The binder covered a largely helical face of a DUF1493 family protein from Weeksellaceae, where a stretch rich in acidic side chains led through a short loop to a patch of aromatic and aliphatic ones. The binder was an antibody Fv, and the target sequence may represent just one domain of its protein.

Target sequence: MLHFKIINNPTEEDVILFFKQHGAYSDRDGIHTVLNTTDRDYLDLIEMFEEFFTIFNLIKNPEDFDVDKYFYEQTFSDFIKWLFCIKNKNLPVYPPITIAHMIEVVKRKEWFEPE

Starting heavy and light chains: VH: DVQLQESGPSLVKPSQTLSLTCSVTGDSLSSILWSWIRKFPGNRLEYMGYVLINDDTYYNPSLKSRISITRDTSKNQYYLDLNSVTTEDTATYYCANFPVDYWGQGTLVTVSA VL: DIVLTQSPATLSVTPGNSVSLSCRASQSVQQFLHWYQQKSHESPRLLIKYAKKRESGIPSRFRGRGRGTRFRLSINSVETEDFGMYFCQQFFGQPFTFGGGTKLEIK

Co-folded model of the target and the binder:
Amino acid sequence: MLHFKIINNPTEEDVILFFKQHGAYSDRDGIHTVLNTTDRDYLDLIEMFEEFFTIFNLIKNPEDFDVDKYFYEQTFSDFIKWLFCIKNKNLPVYPPITIAHMIEVVKRKEWFEPE
Amino acid sequence: DVQLQESGPSLVKPSQTLSLTCSVTGDSLSSILWSWIRKFPGNRLEYMGYVLINDDTYYNPSLKSRISITRDTSKNQYYLDLNSVTTEDTATYYCANFPVDYWGQGTLVTVSA
Amino acid sequence: DIVLTQSPATLSVTPGNSVSLSCRASQSVQQFLHWYQQKSHESPRLLIKYAKKRESGIPSRFRGRGRGTRFRLSINSVETEDFGMYFCQQFFGQPFTFGGGTKLEIK
């Protein structure tokens, strides 16, 4: 049975430990590790964000957080380009959500958009 | 709106060619490709292939050279030919347009001696 | 071929309760995945396109989520009209493939 503990006075180390425990901390990149990447399992990513917002008590309804907002959204045009063998040259680059960004979210006690 | 209707024989003998017609009514200019899909007994669906508005085709490799999908824009129809059928080709055959928004009613084709 | 594995094969539910159906791809299909409903003696009906977009006329109790290899279709407060077969279909890799289906039935 999953048990969680709300952290009332979170520190930077609490945030880093959270992502280490989820296997989402890269020793190479440190706190600049990017979280919104396509090589992560998407449902696992959703669950990690929901747990993060629950443990750090940052959002009223953590399951309402829309992580899809921070990924390129595939369109009918993309499918047509693929179907006709047309390369998609200029895919949008979304702002990374880094562990550093999540540390700032905890410090400010509110979600704010990455830059 | 687009409406699709399959027509053709309901019984085909082994080794023969199964030939079906899909008649398309409505605004066909909204469709990019036209597909044939079949549902086997036991609820398994198989995407057989498609023809594009530029007449390029794609066929499922499981059907190899047995399958041909063609169209006649003057009649607003497209066709399935499946050669050398066996009892394993018994299925309900659907035509559909992409992005698979509309399906025909389906036609059951039985392959039996 | 990209294999789509749907689970559970059968899901028994009392109307009014909520359910979640799973579709797993053997490799990433990005968001090129559709969900279909098929009732007895009917043609498949498109419910969710591009993993999460409800087709016009589909009730809001249907919700799709997923990207890559794992996808979920949720039905909040199942109604009697919702019973039937549910299929996922990928259109990222040729040949396009369907999952084996989940039968949603009354408990």

All structures and binding effects here came from computer models of the interface and their evaluation, and none was measured. Numbering runs sequentially along each chain and follows no antibody scheme. Binder residues are labelled heavy or light, and the rest belong to the target.

At the start, the heavy CDRs and light CDR3 lay against the target's hydrophobic patch, from F76 to F84. Light CDR1 and CDR2 met the loop around Q74, and light framework arginines reached toward D41, Y42, L43 and D44. Each mutant was built on the best design so far, called the working design, and compared with it.

Light F32Y + G93K gave a predicted loss. Light F32 had rested against target Q74, D78 and F79, while light G93 only grazed W82. The added hydroxyl or the long, charged lysine may have been hard to accommodate, but the mutant had no reliable pose in which to check.

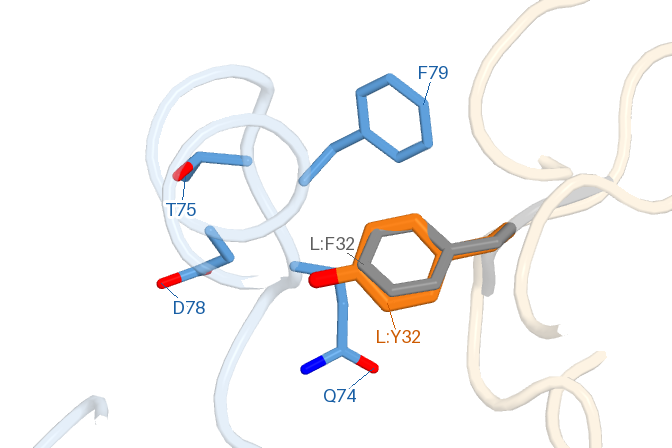
Light F32Y overlaid on the earlier pose near target Q74, T75, D78 and F79, with the old side chain gray, the new one orange and target residues blue. Only one of the repeated predictions is pictured each time, with dashes for its possible hydrogen bonds; only those that persist from model to model count as bonds in the text.

Light Q30N + F32R was a poorer predicted binder. Light Q30 had hydrogen-bonded to target Q74, and asparagine has a shorter reach. Arginine at light 32 might in principle pair with D78, but it would also bring a charge next to F79. The model could not place this mutant with confidence.

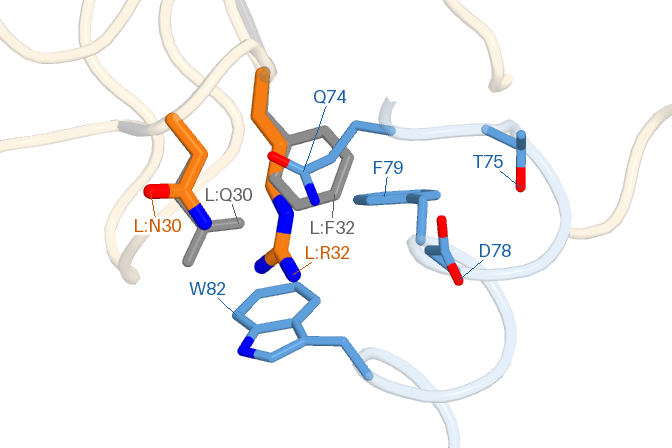
Light F32R and Q30N overlaid on the earlier pose, with target Q74, T75, D78, F79 and W82.

Heavy F98L + light K52Y came out behind in the prediction. Heavy F98 had contacted target F76 and F79, and light K52 had lain against D68 and E73, forming a salt bridge with D68. The pair shrank a hydrophobic side chain and put a bulky, neutral ring beside acidic residues. With no dependable pose, the two effects could not be separated.

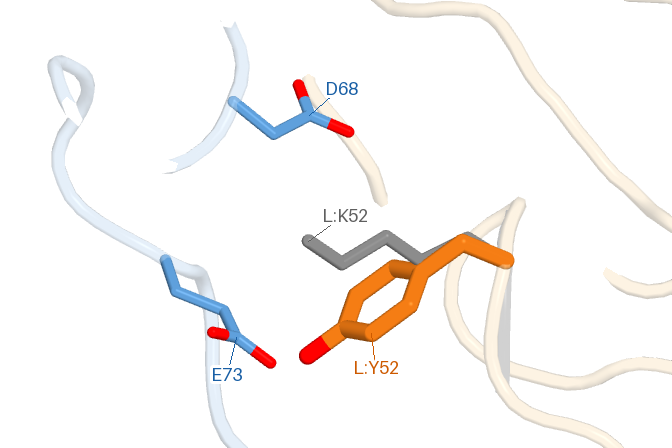
Light K52Y overlaid on the earlier pose beside target D68 and E73.

The calculation disfavored light K53L + F91V. Light K53 had sat against target E73, and light F91 against F79. Leucine offers a carboxylate no polar partner, and valine reaches much less far than phenylalanine. Either could have mattered, though the new contacts were not resolved.

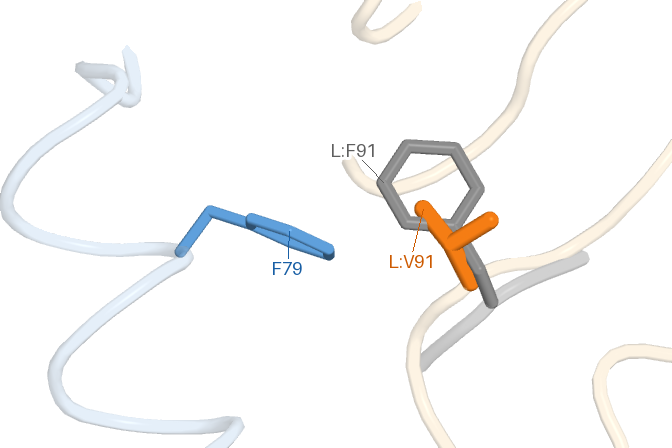
Light F91V next to target F79.

Heavy P99F + light Q30T produced a predicted loss. Heavy P99 had touched target F76, and replacing it both added bulk and freed the CDR3 backbone. Threonine at light 30 may have been too short for the glutamine's hydrogen bond to Q74. Both are inferences from the old contacts, since the mutant's placement was uncertain.

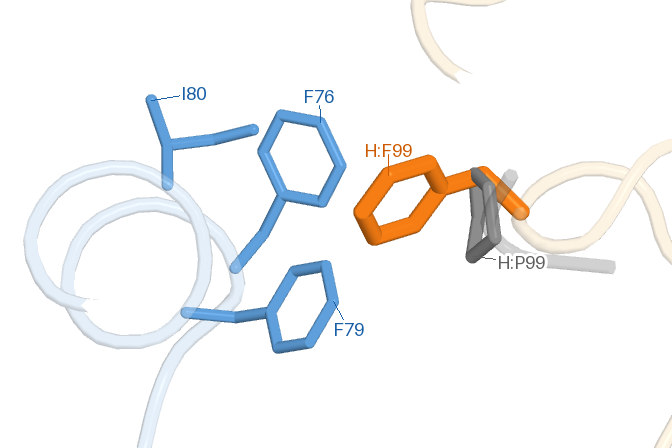
Heavy P99F with target F76, F79 and I80.

Heavy D55G + light F32M came out ahead in the prediction and became the working design. Light M32 kept the phenylalanine's contacts with target Q74, D78 and F79, and heavy L33 gained contact with L83. A flexible, uncharged methionine may fit this partly polar site better than a rigid ring. Heavy 55 had no persistent target contact as either residue, but glycine could have relaxed the loop, and it removed a negative charge from a binder facing an acidic target. Neither mutation could be credited alone.

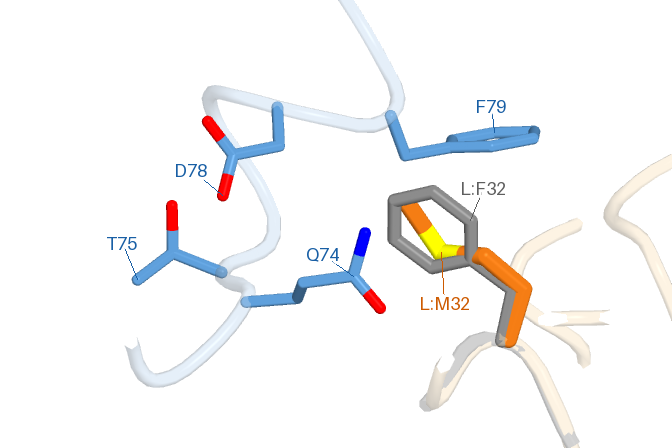
Light F32M among target Q74, T75, D78 and F79.

Light Q31N + M32K led to a large predicted loss. Light Q31 had lain along target Q74, with hydrogen bonds involving the backbones of both residues. Shortening it may have disturbed that arrangement, and no trustworthy pose emerged. Like arginine earlier, lysine at light 32 came in a losing pair, hinting that nearby D78 did not make this a good site for positive charge.

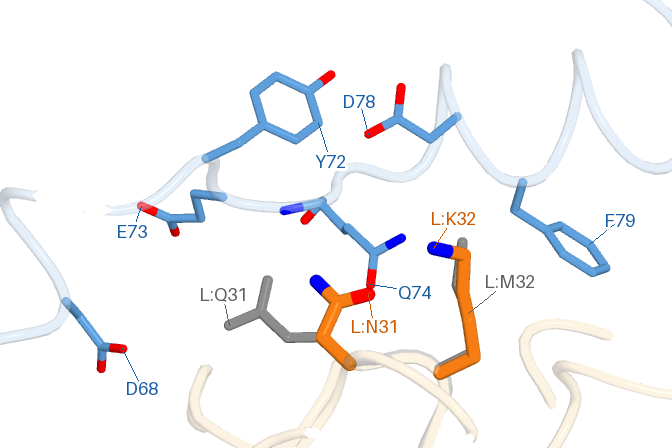
Light Q31N and M32K overlaid on the earlier pose, with target D68, Y72, E73, Q74, D78 and F79.

Heavy Y50S + P99G was a much poorer predicted binder. Heavy Y50 had only brushed target L83, while heavy P99 lay against F76. Losing the tyrosine ring could have undermined the neighboring loops, and glycine would loosen CDR3 while removing its proline contact. The model settled on no clear pose to test either idea.

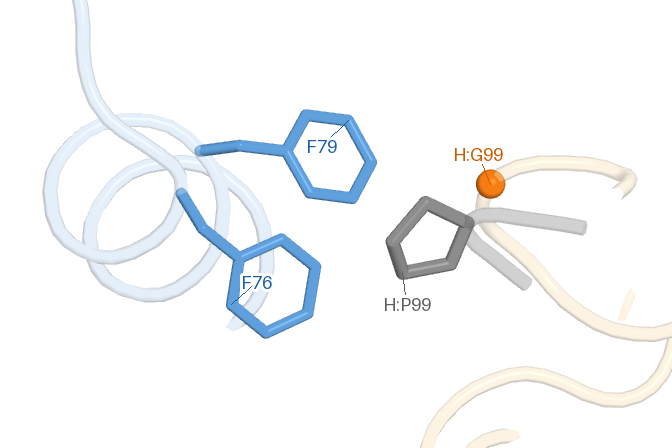
Heavy P99G near target F76 and F79.

Heavy I32F + light Y50D fell far behind in the prediction. Heavy I32 had nestled against target F76, I80 and F84, and light Y50 against T75. Phenylalanine may have crowded the first site, while aspartate put a negative charge near an already acidic loop. The mutant's own contacts could not be established.

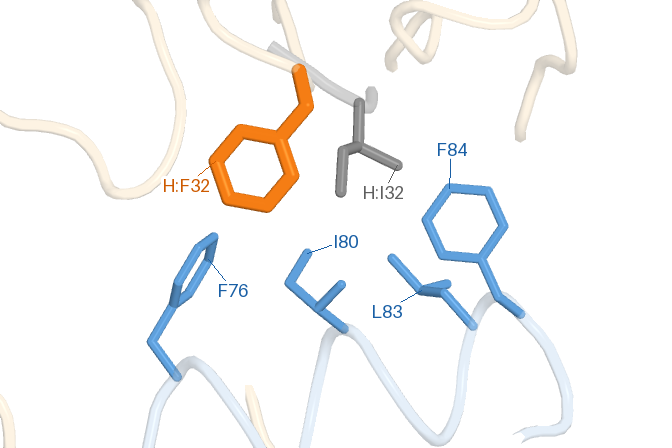
Heavy I32F with target F76, I80, L83 and F84.

Heavy I53F + light F92S gave a predicted gain, and both mutations were carried forward. Heavy I53 had made no lasting contact, whereas the phenylalanine reached target F84. Light F92 had hardly touched W82, and the serine now hydrogen-bonded to it through its own backbone, perhaps because the smaller side chain let the loop settle. Elsewhere, light R72 gained a salt bridge to E47, while heavy I32 lost F84 and heavy L33 lost L83. The interface had apparently readjusted beyond the mutated sites.

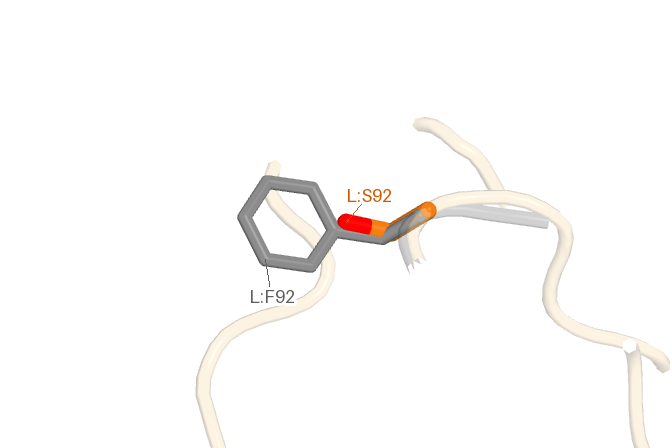
Light F92S, with no target residue close enough to be drawn.

Light Y50I + K52R left the prediction essentially unchanged, so the working design stayed. Isoleucine kept the tyrosine's contacts with target T75 and F76 and added Q74. Arginine reproduced the salt bridges that lysine by then made to D68 and E73. Light K53 gained contact with E73 and a hydrogen bond to the Q74 backbone, but light S92 lost its bond to W82. These small shifts may have cancelled out.

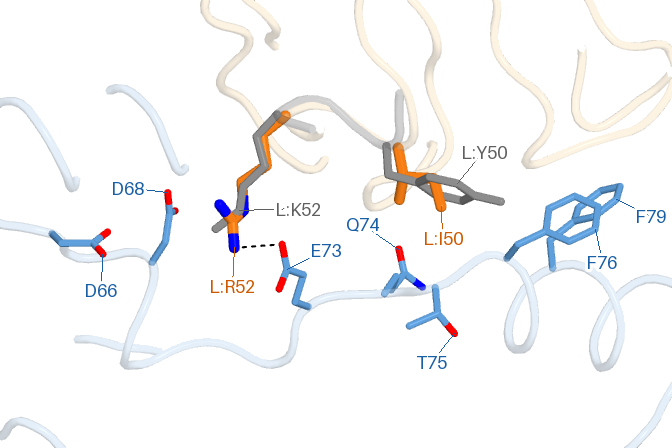
Light K52R and Y50I with target D66, D68, E73, Q74, T75, F76 and F79.

Light Q31V + G93W was strongly disfavored by the calculation. Valine removed the amide that light Q31 had presented to the target's Q74 backbone, and tryptophan put great bulk where light G93 had just skimmed W82. No reliable pose was found. Each position had now featured in losses with different partners, which suggested keeping both original residues without proving either essential.

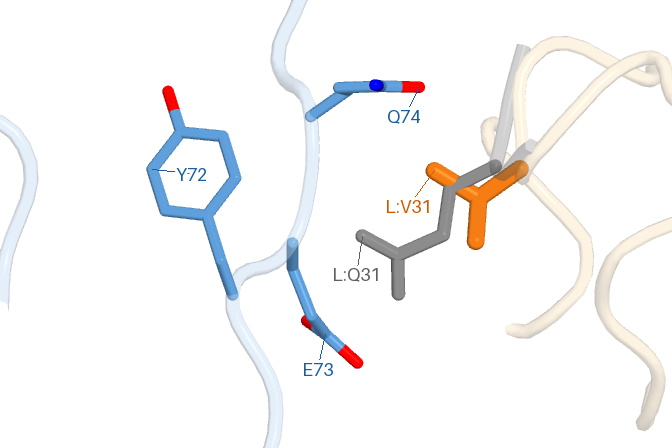
Light Q31V beside target Y72, E73 and Q74.

Heavy I32V + light F91L was a poorer predicted binder. Heavy V32 still touched target F76 and I80, and light L91 still touched F79. Heavy F98 picked up F76, but light M32 lost D78 and light S92 lost its hydrogen bond to W82. The smaller side chains thus kept their partners while contacts slipped nearby.

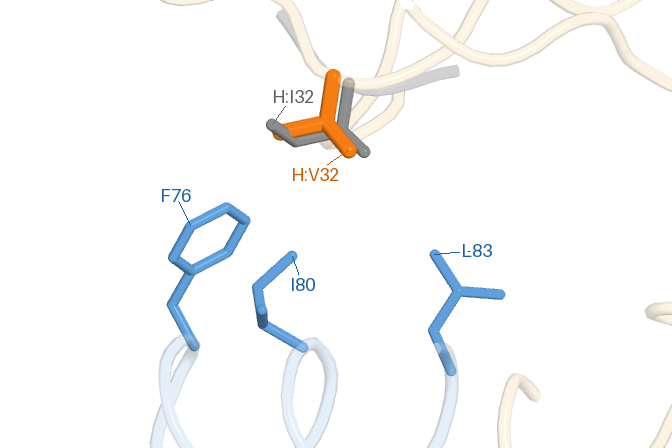
Heavy I32V with target F76, I80 and L83.

Heavy I32V + light Y50M came out about level in the prediction and was not kept. Heavy V32 held target I80 but lost F76, while light M50 kept T75 and traded F76 for Q74. Since the valine was tolerated here, light F91L became the likelier cause of the preceding loss. Light 50 appeared to accept aliphatic side chains as well as tyrosine.

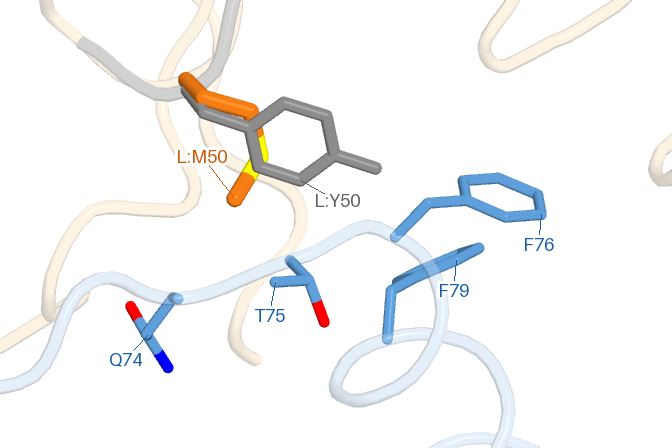
Light Y50M against target Q74, T75, F76 and F79.

Light Q94W + F96I brought a large predicted loss. Both original residues had contacted target W82, and light F96 had also met F79. Enlarging one while shrinking the other may have spoiled the fit around the tryptophan, although the pose was too uncertain to show it.

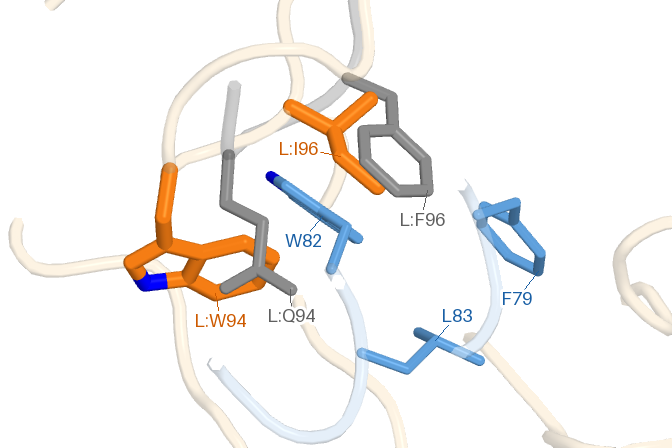
Light F96I and Q94W with target F79, W82 and L83.

Heavy F98L + light K52N was a much better predicted binder and became the working design. Light N52 replaced the lysine's salt bridges with hydrogen bonds to target D68 and E73. In addition, E73 gained a hydrogen bond from light Q31 and a salt bridge from light K53. Heavy L98 gave up the phenylalanine's contact with F79 and found no regular partner, and heavy F53 lost F84. Because heavy F98L had also been in the losing pair with light K52Y, the contrast pointed toward asparagine, though the background had changed in between. Its compact amide may have left room for its neighbors to engage E73.

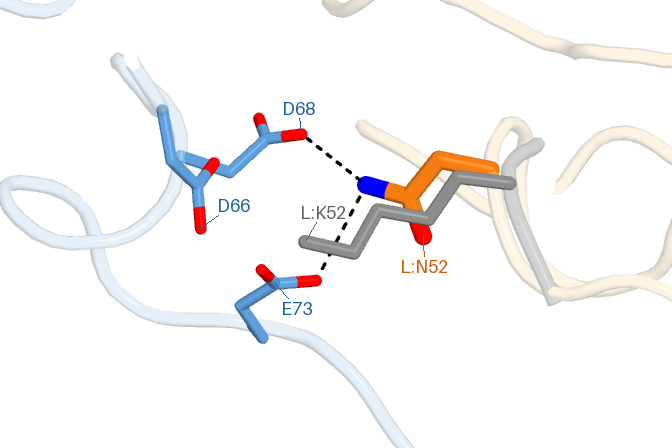
Light K52N with target D66, D68 and E73.

That mutant was the best design overall, carrying heavy I53F + D55G + F98L and light F32M + K52N + F92S. It came out far ahead of the start in the prediction, with moderate confidence in the modelled interface.

Final heavy and light chains: VH: DVQLQESGPSLVKPSQTLSLTCSVTGDSLSSILWSWIRKFPGNRLEYMGYVLFNGDTYYNPSLKSRISITRDTSKNQYYLDLNSVTTEDTATYYCANLPVDYWGQGTLVTVSA VL: DIVLTQSPATLSVTPGNSVSLSCRASQSVQQMLHWYQQKSHESPRLLIKYANKRESGIPSRFRGRGRGTRFRLSINSVETEDFGMYFCQQFSGQPFTFGGGTKLEIK

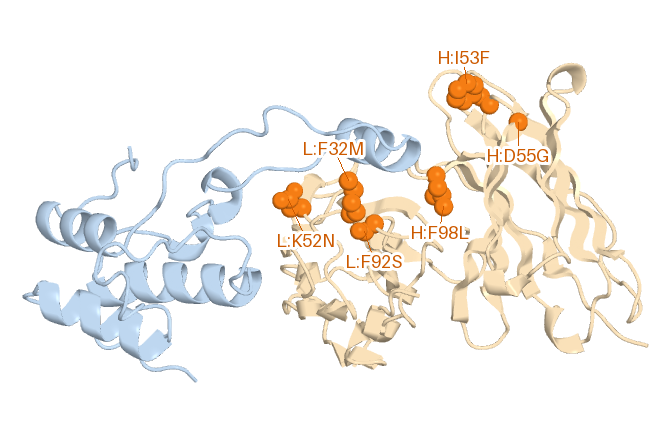
The whole final complex, with the target pale blue, the binder pale orange and side chains that differ from the start as orange spheres.

For this target, the predictions favored a polar network around D68, E73 and Q74, supplied by glutamines at light 30 and 31, asparagine at light 52 and lysine at light 53. Light framework R65, R67, R70 and R72 formed salt bridges with target E50, D68, D41/D44 and E47, but they were never mutated, so their contribution was untested.

On the hydrophobic side, the predictions favored methionine at light 32 and phenylalanines at light 91 and 96 around target F79, with light S92, Q94 and F96 meeting W82. Heavy P99 covered F76 and F79, heavy I32 or valine suited I80, and light 50 accepted an uncharged, hydrophobic side chain by T75. Since mutations always came in pairs, the cautions are tentative: the calculations argued against positive charge at light 32, negative charge at light 50, a ring at light 52 or heavy 32, bulk at light 93 or 94, smaller residues at light 91 or 96, and replacing the light CDR1 glutamines or heavy P99.